The target is Mini-ribonuclease 3 from Oscillospiraceae: MNLENNNPKLISPLTLAFVGDGVYDLLVRKYLVNHHDLHVGELNKMKVKFVNCKSQAEFAKMLMPILTEEELSIYKRGRNASPKCTPKHGTVGDYHSATGFEALFGFLYLKGETDRIETLFNKIVESREITE

The starting nanobody, numbered sequentially like the target: QVQLQESGGGLVQPGGSLRLSCAASGDVDSINAMGWYRQSPGKQRELVATIDFLGRTKHVYSVKGRFTISRENAKNAWYLQMNSLKPEDTGVYYCHADRLLTPSSWGQGTQVTVSS

Computed backbone of the complex, before any changes:
Amino acid sequence: MNLENNNPKLISPLTLAFVGDGVYDLLVRKYLVNHHDLHVGELNKMKVKFVNCKSQAEFAKMLMPILTEEELSIYKRGRNASPKCTPKHGTVGDYHSATGFEALFGFLYLKGETDRIETLFNKIVESREITE
Amino acid sequence: QVQLQESGGGLVQPGGSLRLSCAASGDVDSINAMGWYRQSPGKQRELVATIDFLGRTKHVYSVKGRFTISRENAKNAWYLQMNSLKPEDTGVYYCHADRLLTPSSWGQGTQVTVSS
């Protein structure tokens, strides 16, 4: 079955987040390698700043106003899913929001919306590079 | 998807100037970086300059101080200002849109010829 050409609304939100965790991690890794000439240890430290639960929760809040109705629904389903453990560096709310964030990226990837993923990711990077 | 169209090439004397343009259409907000590449006869395509979506630029050593990459956000257009042109700058110049997950997009190229 080719899930990338179908609307994957029926996939469980935790399974979507499972896919989205990998998709988002790859985006961050490729972005960092393309824009920084650093040792892998330094690249990993920078990656953590993008992938930790608190940061993903903050990015989700920033993205909400530009999400379509379908995208927002997927995010909320992931946010409302019951995770089995809580990270040490964040609230339960941050972990839920991060799960919704990852479900969104997993959904878009399996739907084949890679241009949309790249647009959303560019917004995330832009938010971290703007100081004013 | 992103579509790119170059323009502004032509024949120019050594020491002259040209400005190349690249117009982008489609999912332009997905572009992570734009670049200009060139291919001289008998050689492989080589990078000339890049500008990322935050406006940070890089130029290869051989064109530094002579070429300037820039963009105009209102028009979804990118430029390569080429000054003090030399015969060795002759080639086909390509606009390139880089993305992180999606394969990059190339324009069809515009010919630049620097000769007496």

All structures and outcomes here are computed predictions, and none was measured in a laboratory.

## Variant 1

Binder Asp27 lies against the like-charged target Asp115. Binder Ser30 also touches Asp115, and its backbone hydrogen-bonds to target Asn122. What do D27S and S30N do to this CDR1 contact?

Prediction: The pair is predicted to weaken binding. Removing a charge repulsion might have helped, but no reliable pose emerges to explain the loss. The starting design remains the parent.

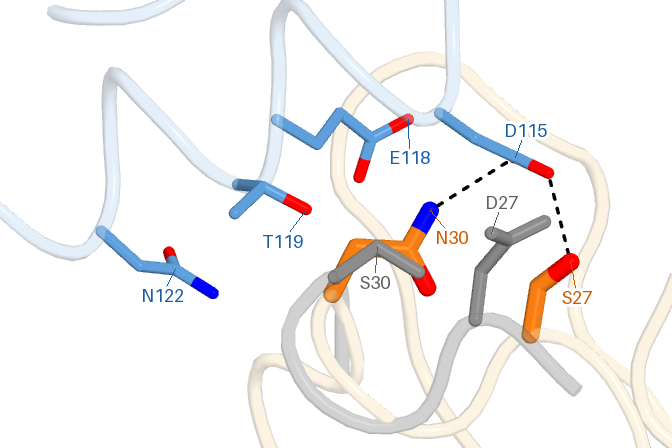
S30N and D27S near target Asp115, Glu118, Thr119 and Asn122, with old side chains gray, new ones orange and target residues blue. The close-ups each come from a single predicted structure, whose polar contacts are dashed; the description keeps to bonds found in a majority of the models.

## Variant 2

Binder Ser30 meets target Asp115 and Asn122, while binder Asn32 only grazes target Tyr31, His35 and Asn122. How does S30N fare with N32S?

Prediction: Binding is predicted to diminish sharply, and the pose is uncertain. Both variants so far share Asn30, which may fit this parent poorly.

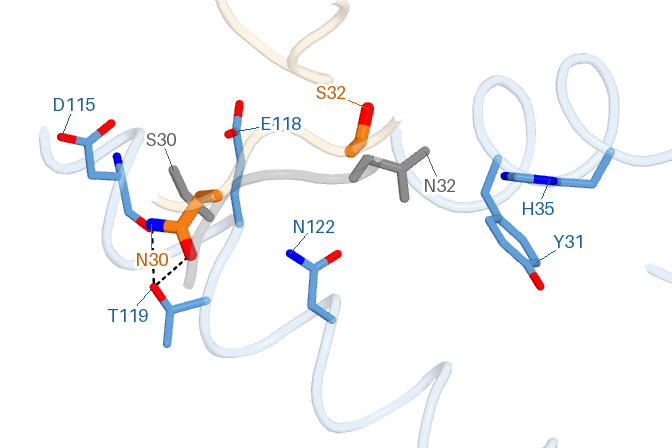
S30N and N32S with target Tyr31, His35, Asp115, Glu118 and Asn122.

## Variant 3

Binder Arg99, in CDR3, forms a salt bridge with target Asp115 and rests on target Glu118. What if R99Y joins D27S and S30N, the substitutions beside Asp115?

Prediction: This variant is predicted to bind far better and becomes the parent. Binder Tyr99 rests on Glu118, Ser27 makes no lasting contact, and Asn30 hydrogen-bonds to Glu118 while touching target Asp115 and Thr119. Only R99Y separates this from variant 1, so it makes the difference in this background. Losing the arginine may let Asn30 settle against the acidic patch.

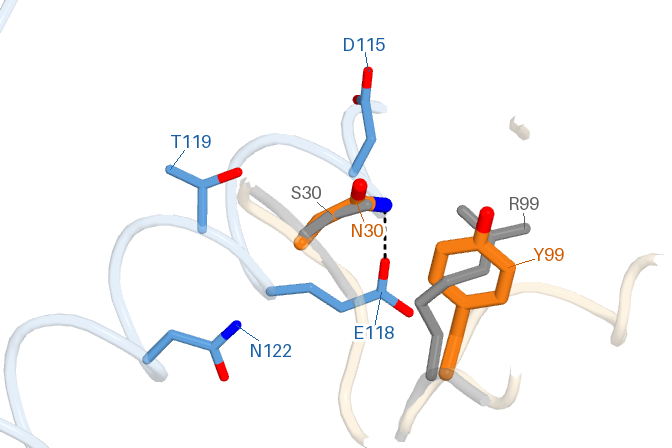
S30N and R99Y with target Asp115, Glu118, Thr119 and Asn122.

## Variant 4

Binder Arg56 hydrogen-bonds to target Tyr31 and His35. Binder Tyr99 leans on target Glu118, and binder Thr102 hydrogen-bonds to target Thr114 and Glu118. What follows from R56K, Y99A and T102I?

Prediction: Together they are predicted to impair binding severely, leaving no dependable pose. Lysine has less reach, alanine lacks the ring and isoleucine lacks the hydroxyl, so any could contribute.

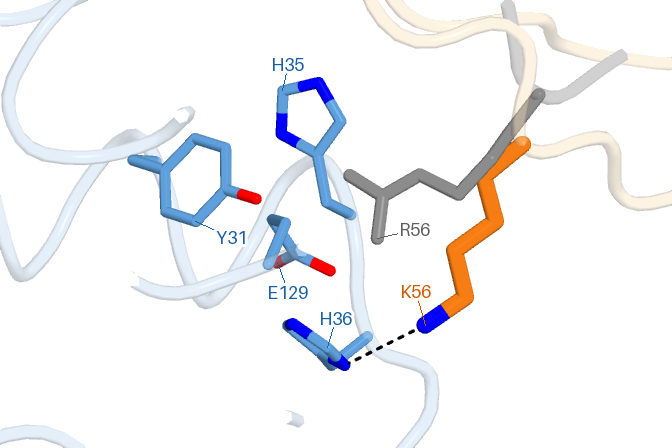
R56K with target Tyr31, His35, His36 and Glu129.

## Variant 5

Binder Ile31 hydrogen-bonds through its backbone to target Asn122, and binder Leu54 lies against target Glu126 and Glu129. Do the positive charges of I31K and L54R suit this surface?

Prediction: The variant underperforms heavily in silico and cannot be placed with confidence. Nearby glutamates are apparently not enough to justify trading these hydrophobic side chains for charged ones.

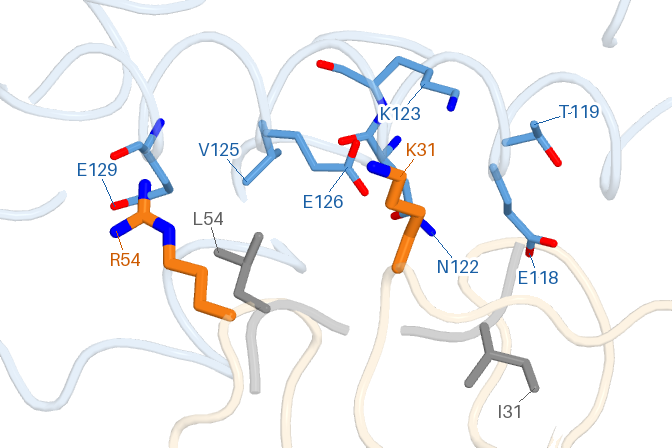
L54R and I31K overlaid on the parent's pose, with target Asn122, Val125, Glu126 and Glu129.

## Variant 6

Binder Asp29 makes a backbone hydrogen bond to target Asn122. Binder Asn30 touches target Asp115, Glu118 and Thr119, and binder Tyr99 touches Glu118. What is the effect of D29S, N30S and Y99K?

Prediction: Much weaker binding is predicted. Binder Lys99 forms a salt bridge with Asp115 and Ser29 hydrogen-bonds to Thr119, but Ser30 no longer reaches Glu118. The new bonds probably fail to replace what Asn30 and Tyr99 supplied.

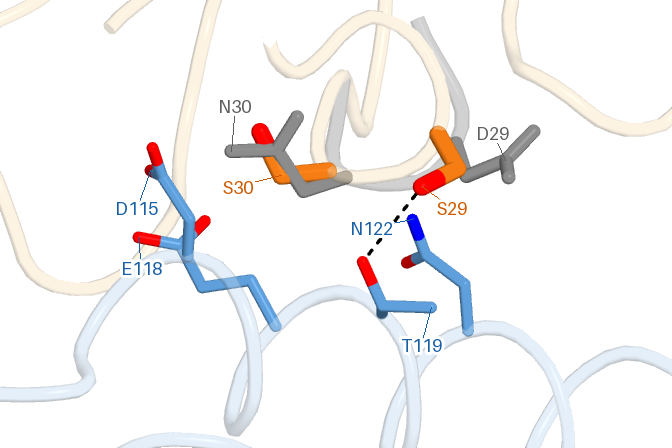
N30S and D29S with target Asp115, Glu118, Thr119 and Asn122.

## Variant 7

Binder Leu100 nestles among target Leu27, Lys30, Tyr31 and Phe121. Binder Arg56 bonds to target Tyr31 and His35, and binder Tyr99 rests on target Glu118. How do R56K, Y99E and L100M fare?

Prediction: They are predicted to diminish binding greatly, and no clear pose forms. Glu99 would bring negative charge to an acidic patch, though the other substitutions may share the blame.

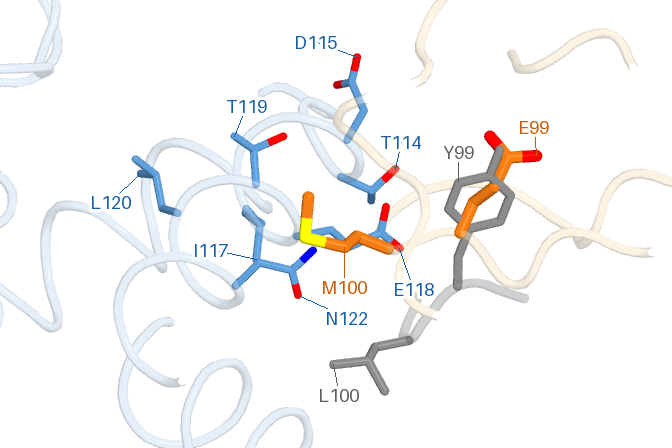
L100M and Y99E overlaid on the parent's pose, with target Thr114, Asp115, Ile117 and Glu118.

## Variant 8

Binder Asn30 hydrogen-bonds to target Glu118, and binder Tyr99 lies against the same residue. What happens with N30T and Y99L?

Prediction: The variant is predicted to bind much worse. Its pose is unresolved, but threonine's shorter reach and the loss of the flat ring are plausible causes.

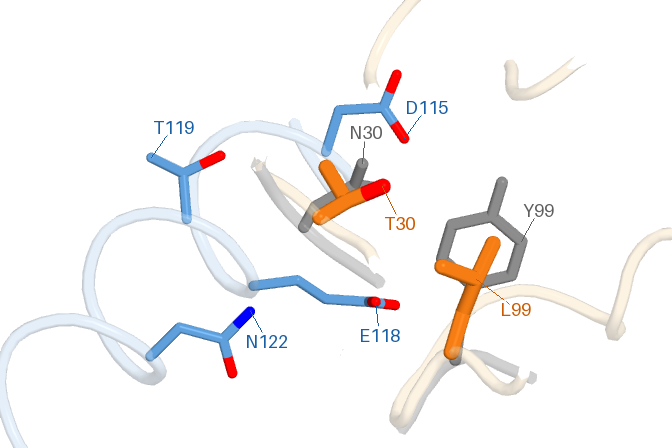
N30T and Y99L with target Asp115, Glu118, Thr119 and Asn122.

## Variant 9

In the parent, binder Asn32 hydrogen-bonds to target His35, and binder Thr102 to target Thr114 and Glu118. What does shrinking both, with N32S and T102S, do?

Prediction: The pair is predicted to strengthen binding, and this variant becomes the parent. Binder Ser102 hydrogen-bonds to target Asp115 and Glu118, while Ser32 only brushes His35 and Arg56 loses its bond to it. Dropping threonine's methyl may free the hydroxyl to reach both carboxylates, though neither substitution is tested alone.

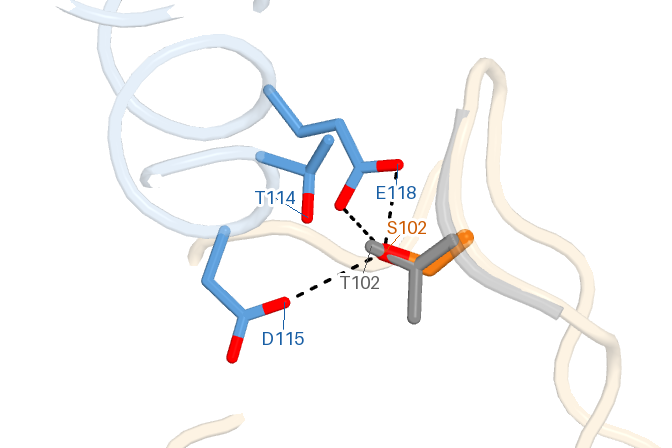
T102S with target Thr114, Asp115 and Glu118.

## Variant 10

Binder Asn30 and Ser102 now each hydrogen-bond to target Asp115 and Glu118. How do N30T and S102N, which keep both positions polar, compare?

Prediction: They underperform in silico. Binder Thr30 touches both acids without bonding to them, Asn102 shifts its side-chain bonds to target Thr114 and Asp115, and Tyr99 leaves Glu118. A looser hold on Glu118 is a likely cause.

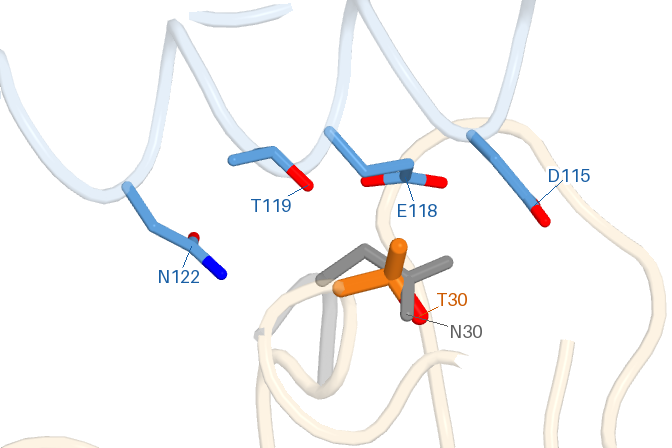
N30T with target Asp115, Glu118, Thr119 and Asn122.

## Variant 11

Binder Phe53 covers target Asn122, Val125 and Glu126, and binder Tyr99 rests on target Glu118. What comes of moving a hydroxyl between the rings with F53Y and Y99F?

Prediction: Binding is predicted to weaken. Binder Phe99 still meets Glu118, but Tyr53 keeps only Asn122. The added hydroxyl may sit poorly by Val125, although Y99F could also matter.

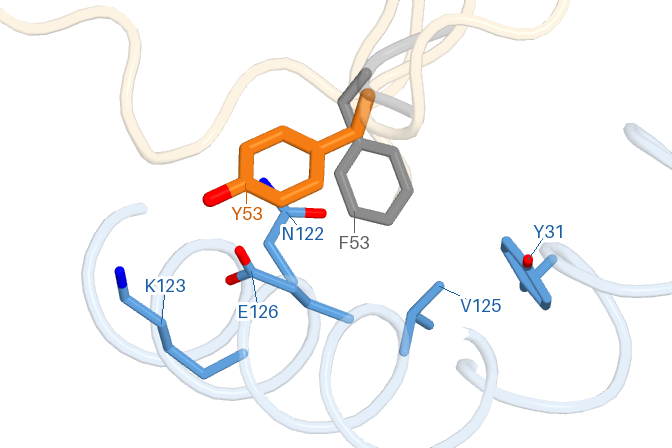
F53Y with target Tyr31, Asn122, Val125 and Glu126.

## Variant 12

Binder Ser27 has no stable contact, binder Ser32 skims target His35, and binder Arg56 hydrogen-bonds to target Tyr31. What do S27D, S32F and R56L produce?

Prediction: The set is predicted to impair binding badly, with no trustworthy pose. Leucine cannot keep the bond to Tyr31, and Asp27 may restore the repulsion with target Asp115.

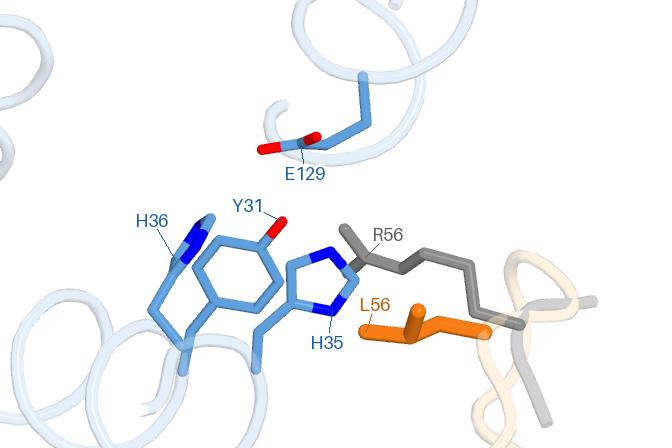
R56L with target Tyr31, His35, His36 and Glu129.

## Variant 13

Binder Asn30 bonds to target Asp115 and Glu118, and binder Tyr99 leans on Glu118. What if N30S and Y99R restore the starting residues?

Prediction: The reversion is predicted to bind far worse. Binder Arg99 regains its salt bridge with Asp115, but Ser30 merely touches that residue. As in variant 6, the salt bridge seems a poor exchange for asparagine and tyrosine together.

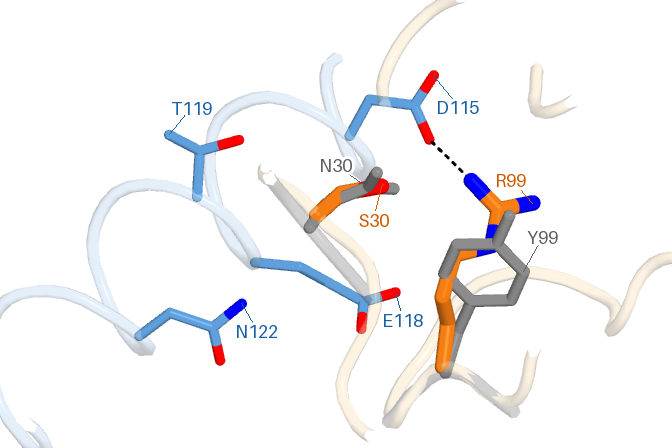
N30S and Y99R with target Asp115, Glu118, Thr119 and Asn122.

## Variant 14

Binder Ser32 lightly touches target His35, and binder Ser102 bonds to target Asp115 and Glu118. How do the larger side chains of S32F and S102R fare?

Prediction: They are predicted to weaken binding greatly. Binder Arg102 pairs with Asp115 but has no side-chain bond to Glu118. Binder Phe32 meets target Tyr31, Asn34 and His35, while binder Arg56 and Leu100 lose Tyr31, suggesting that the ring crowds them out.

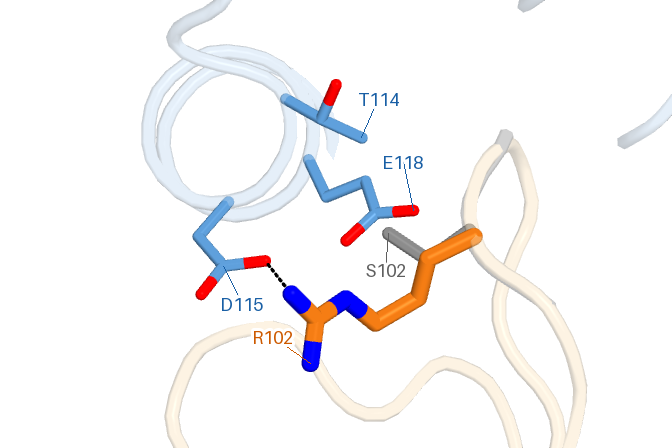
S102R with target Thr114, Asp115 and Glu118.

## Variant 15

Binder Leu101 fits against target Leu27, Thr114, Ile117 and Glu118. Binder Ile31 bonds through its backbone to target Asn122, and binder Ser102 bonds to target Asp115 and Glu118. What about I31T, L101M and S102T?

Prediction: This variant underperforms by a wide margin in silico. Binder Thr31 keeps the backbone bond and Met101 also reaches target Tyr109. However, Thr102 misses Asp115, Asn30 loses its bond to Glu118 and Tyr99 slips off it, so a disturbed polar network may be responsible.

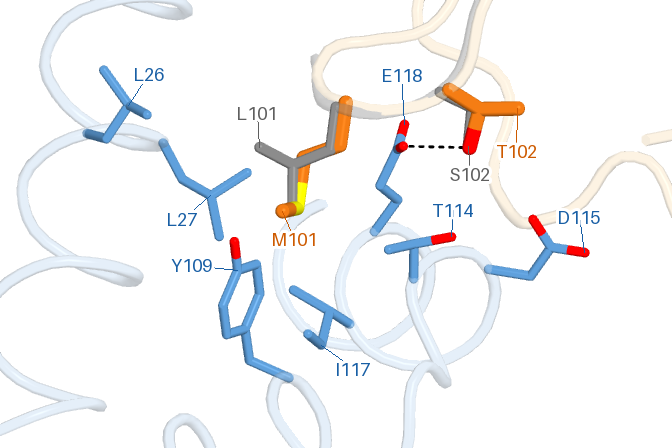
L101M and S102T with target Leu27, Tyr109, Thr114, Asp115, Ile117 and Glu118.

## Variant 16

Binder Tyr99 and Leu101 both contact target Glu118, and Leu101 also reaches target Leu27, Thr114 and Ile117. What is the result of Y99V and L101V?

Prediction: Binding is predicted to diminish steeply, and no convincing pose remains. Valine may be too short to fill either site.

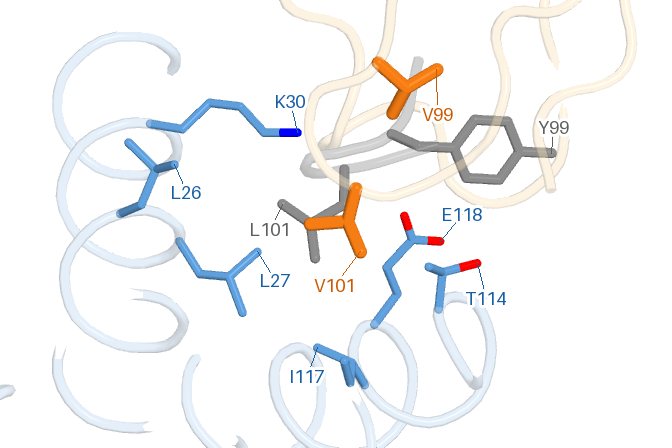
L101V and Y99V with target Leu27, Thr114, Ile117 and Glu118.

## Variant 17

In CDR2, binder Phe53 lies on target Asn122, Val125 and Glu126, and binder Leu54 on target Glu126 and Glu129. What if F53N and L54Y move the ring along one position?

Prediction: The variant is predicted to bind much worse. Binder Tyr54 gains Val125 and a hydrogen bond to the Glu126 backbone, but Asn53 scarcely reaches Asn122. Together with variant 11, this suggests that position 53 favors a nonpolar ring.

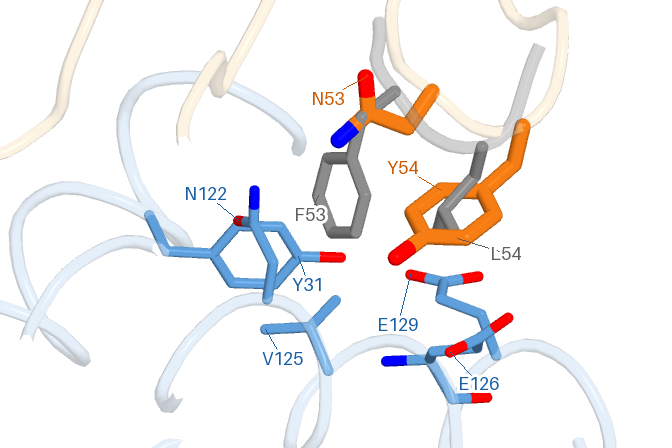
L54Y and F53N with target Asn122, Val125, Glu126 and Glu129.

## Variant 18

Binder Asp52 touches target His35, binder Tyr99 rests on target Glu118, and binder Ser102 bonds to target Asp115 and Glu118. What do D52I, Y99F and S102G do?

Prediction: They are predicted to impair binding severely. Each removes a polar group, but without a credible pose the cause cannot be assigned.

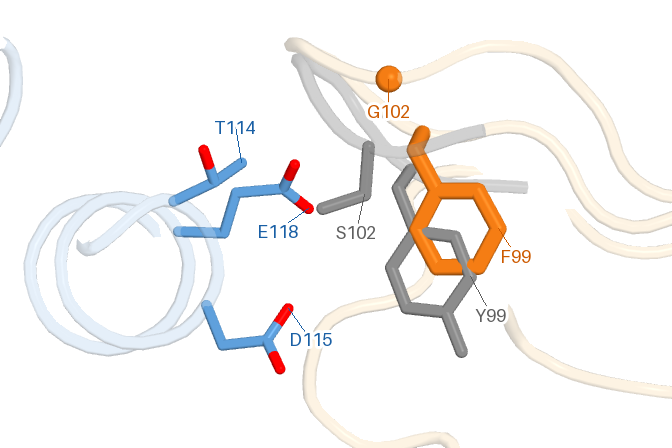
S102G and Y99F with target Thr114, Asp115 and Glu118.

## What the target favors

The best design is variant 9, which carries D27S, S30N, N32S, R99Y and T102S. It has a confidently modelled interface and is predicted to bind far better than the start.

Its sequence: QVQLQESGGGLVQPGGSLRLSCAASGSVDNISAMGWYRQSPGKQRELVATIDFLGRTKHVYSVKGRFTISRENAKNAWYLQMNSLKPEDTGVYYCHADYLLSPSSWGQGTQVTVSS

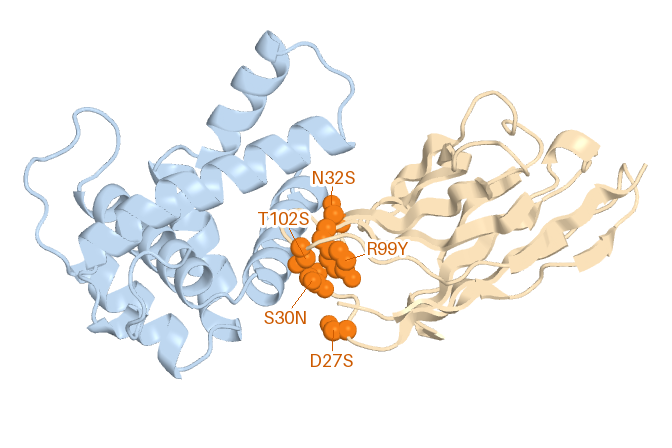
The final complex, with the target pale blue, the binder pale orange and side chains that differ from the start as orange spheres.

At target Asp115 and Glu118, the predictions favor neutral hydrogen-bond donors, binder Asn30 and Ser102, with Tyr99 resting on Glu118. They favor leucines at binder positions 100 and 101 against the hydrophobic patch of target Leu27, Tyr31, Ile117 and Phe121. Binder Phe53 and Leu54 cover the target helix from Asn122 to Glu129, Arg56 bonds to target Tyr31, and the CDR1 backbone holds target Asn122.

The predictions disfavor adding positive charge simply because the surface is acidic, placing bulk at binder position 32, making position 53 polar, or shrinking positions 99 and 101. Since the substitutions came in groups, these preferences are inferences about combinations, and the same substitution can fare differently beside different neighbors.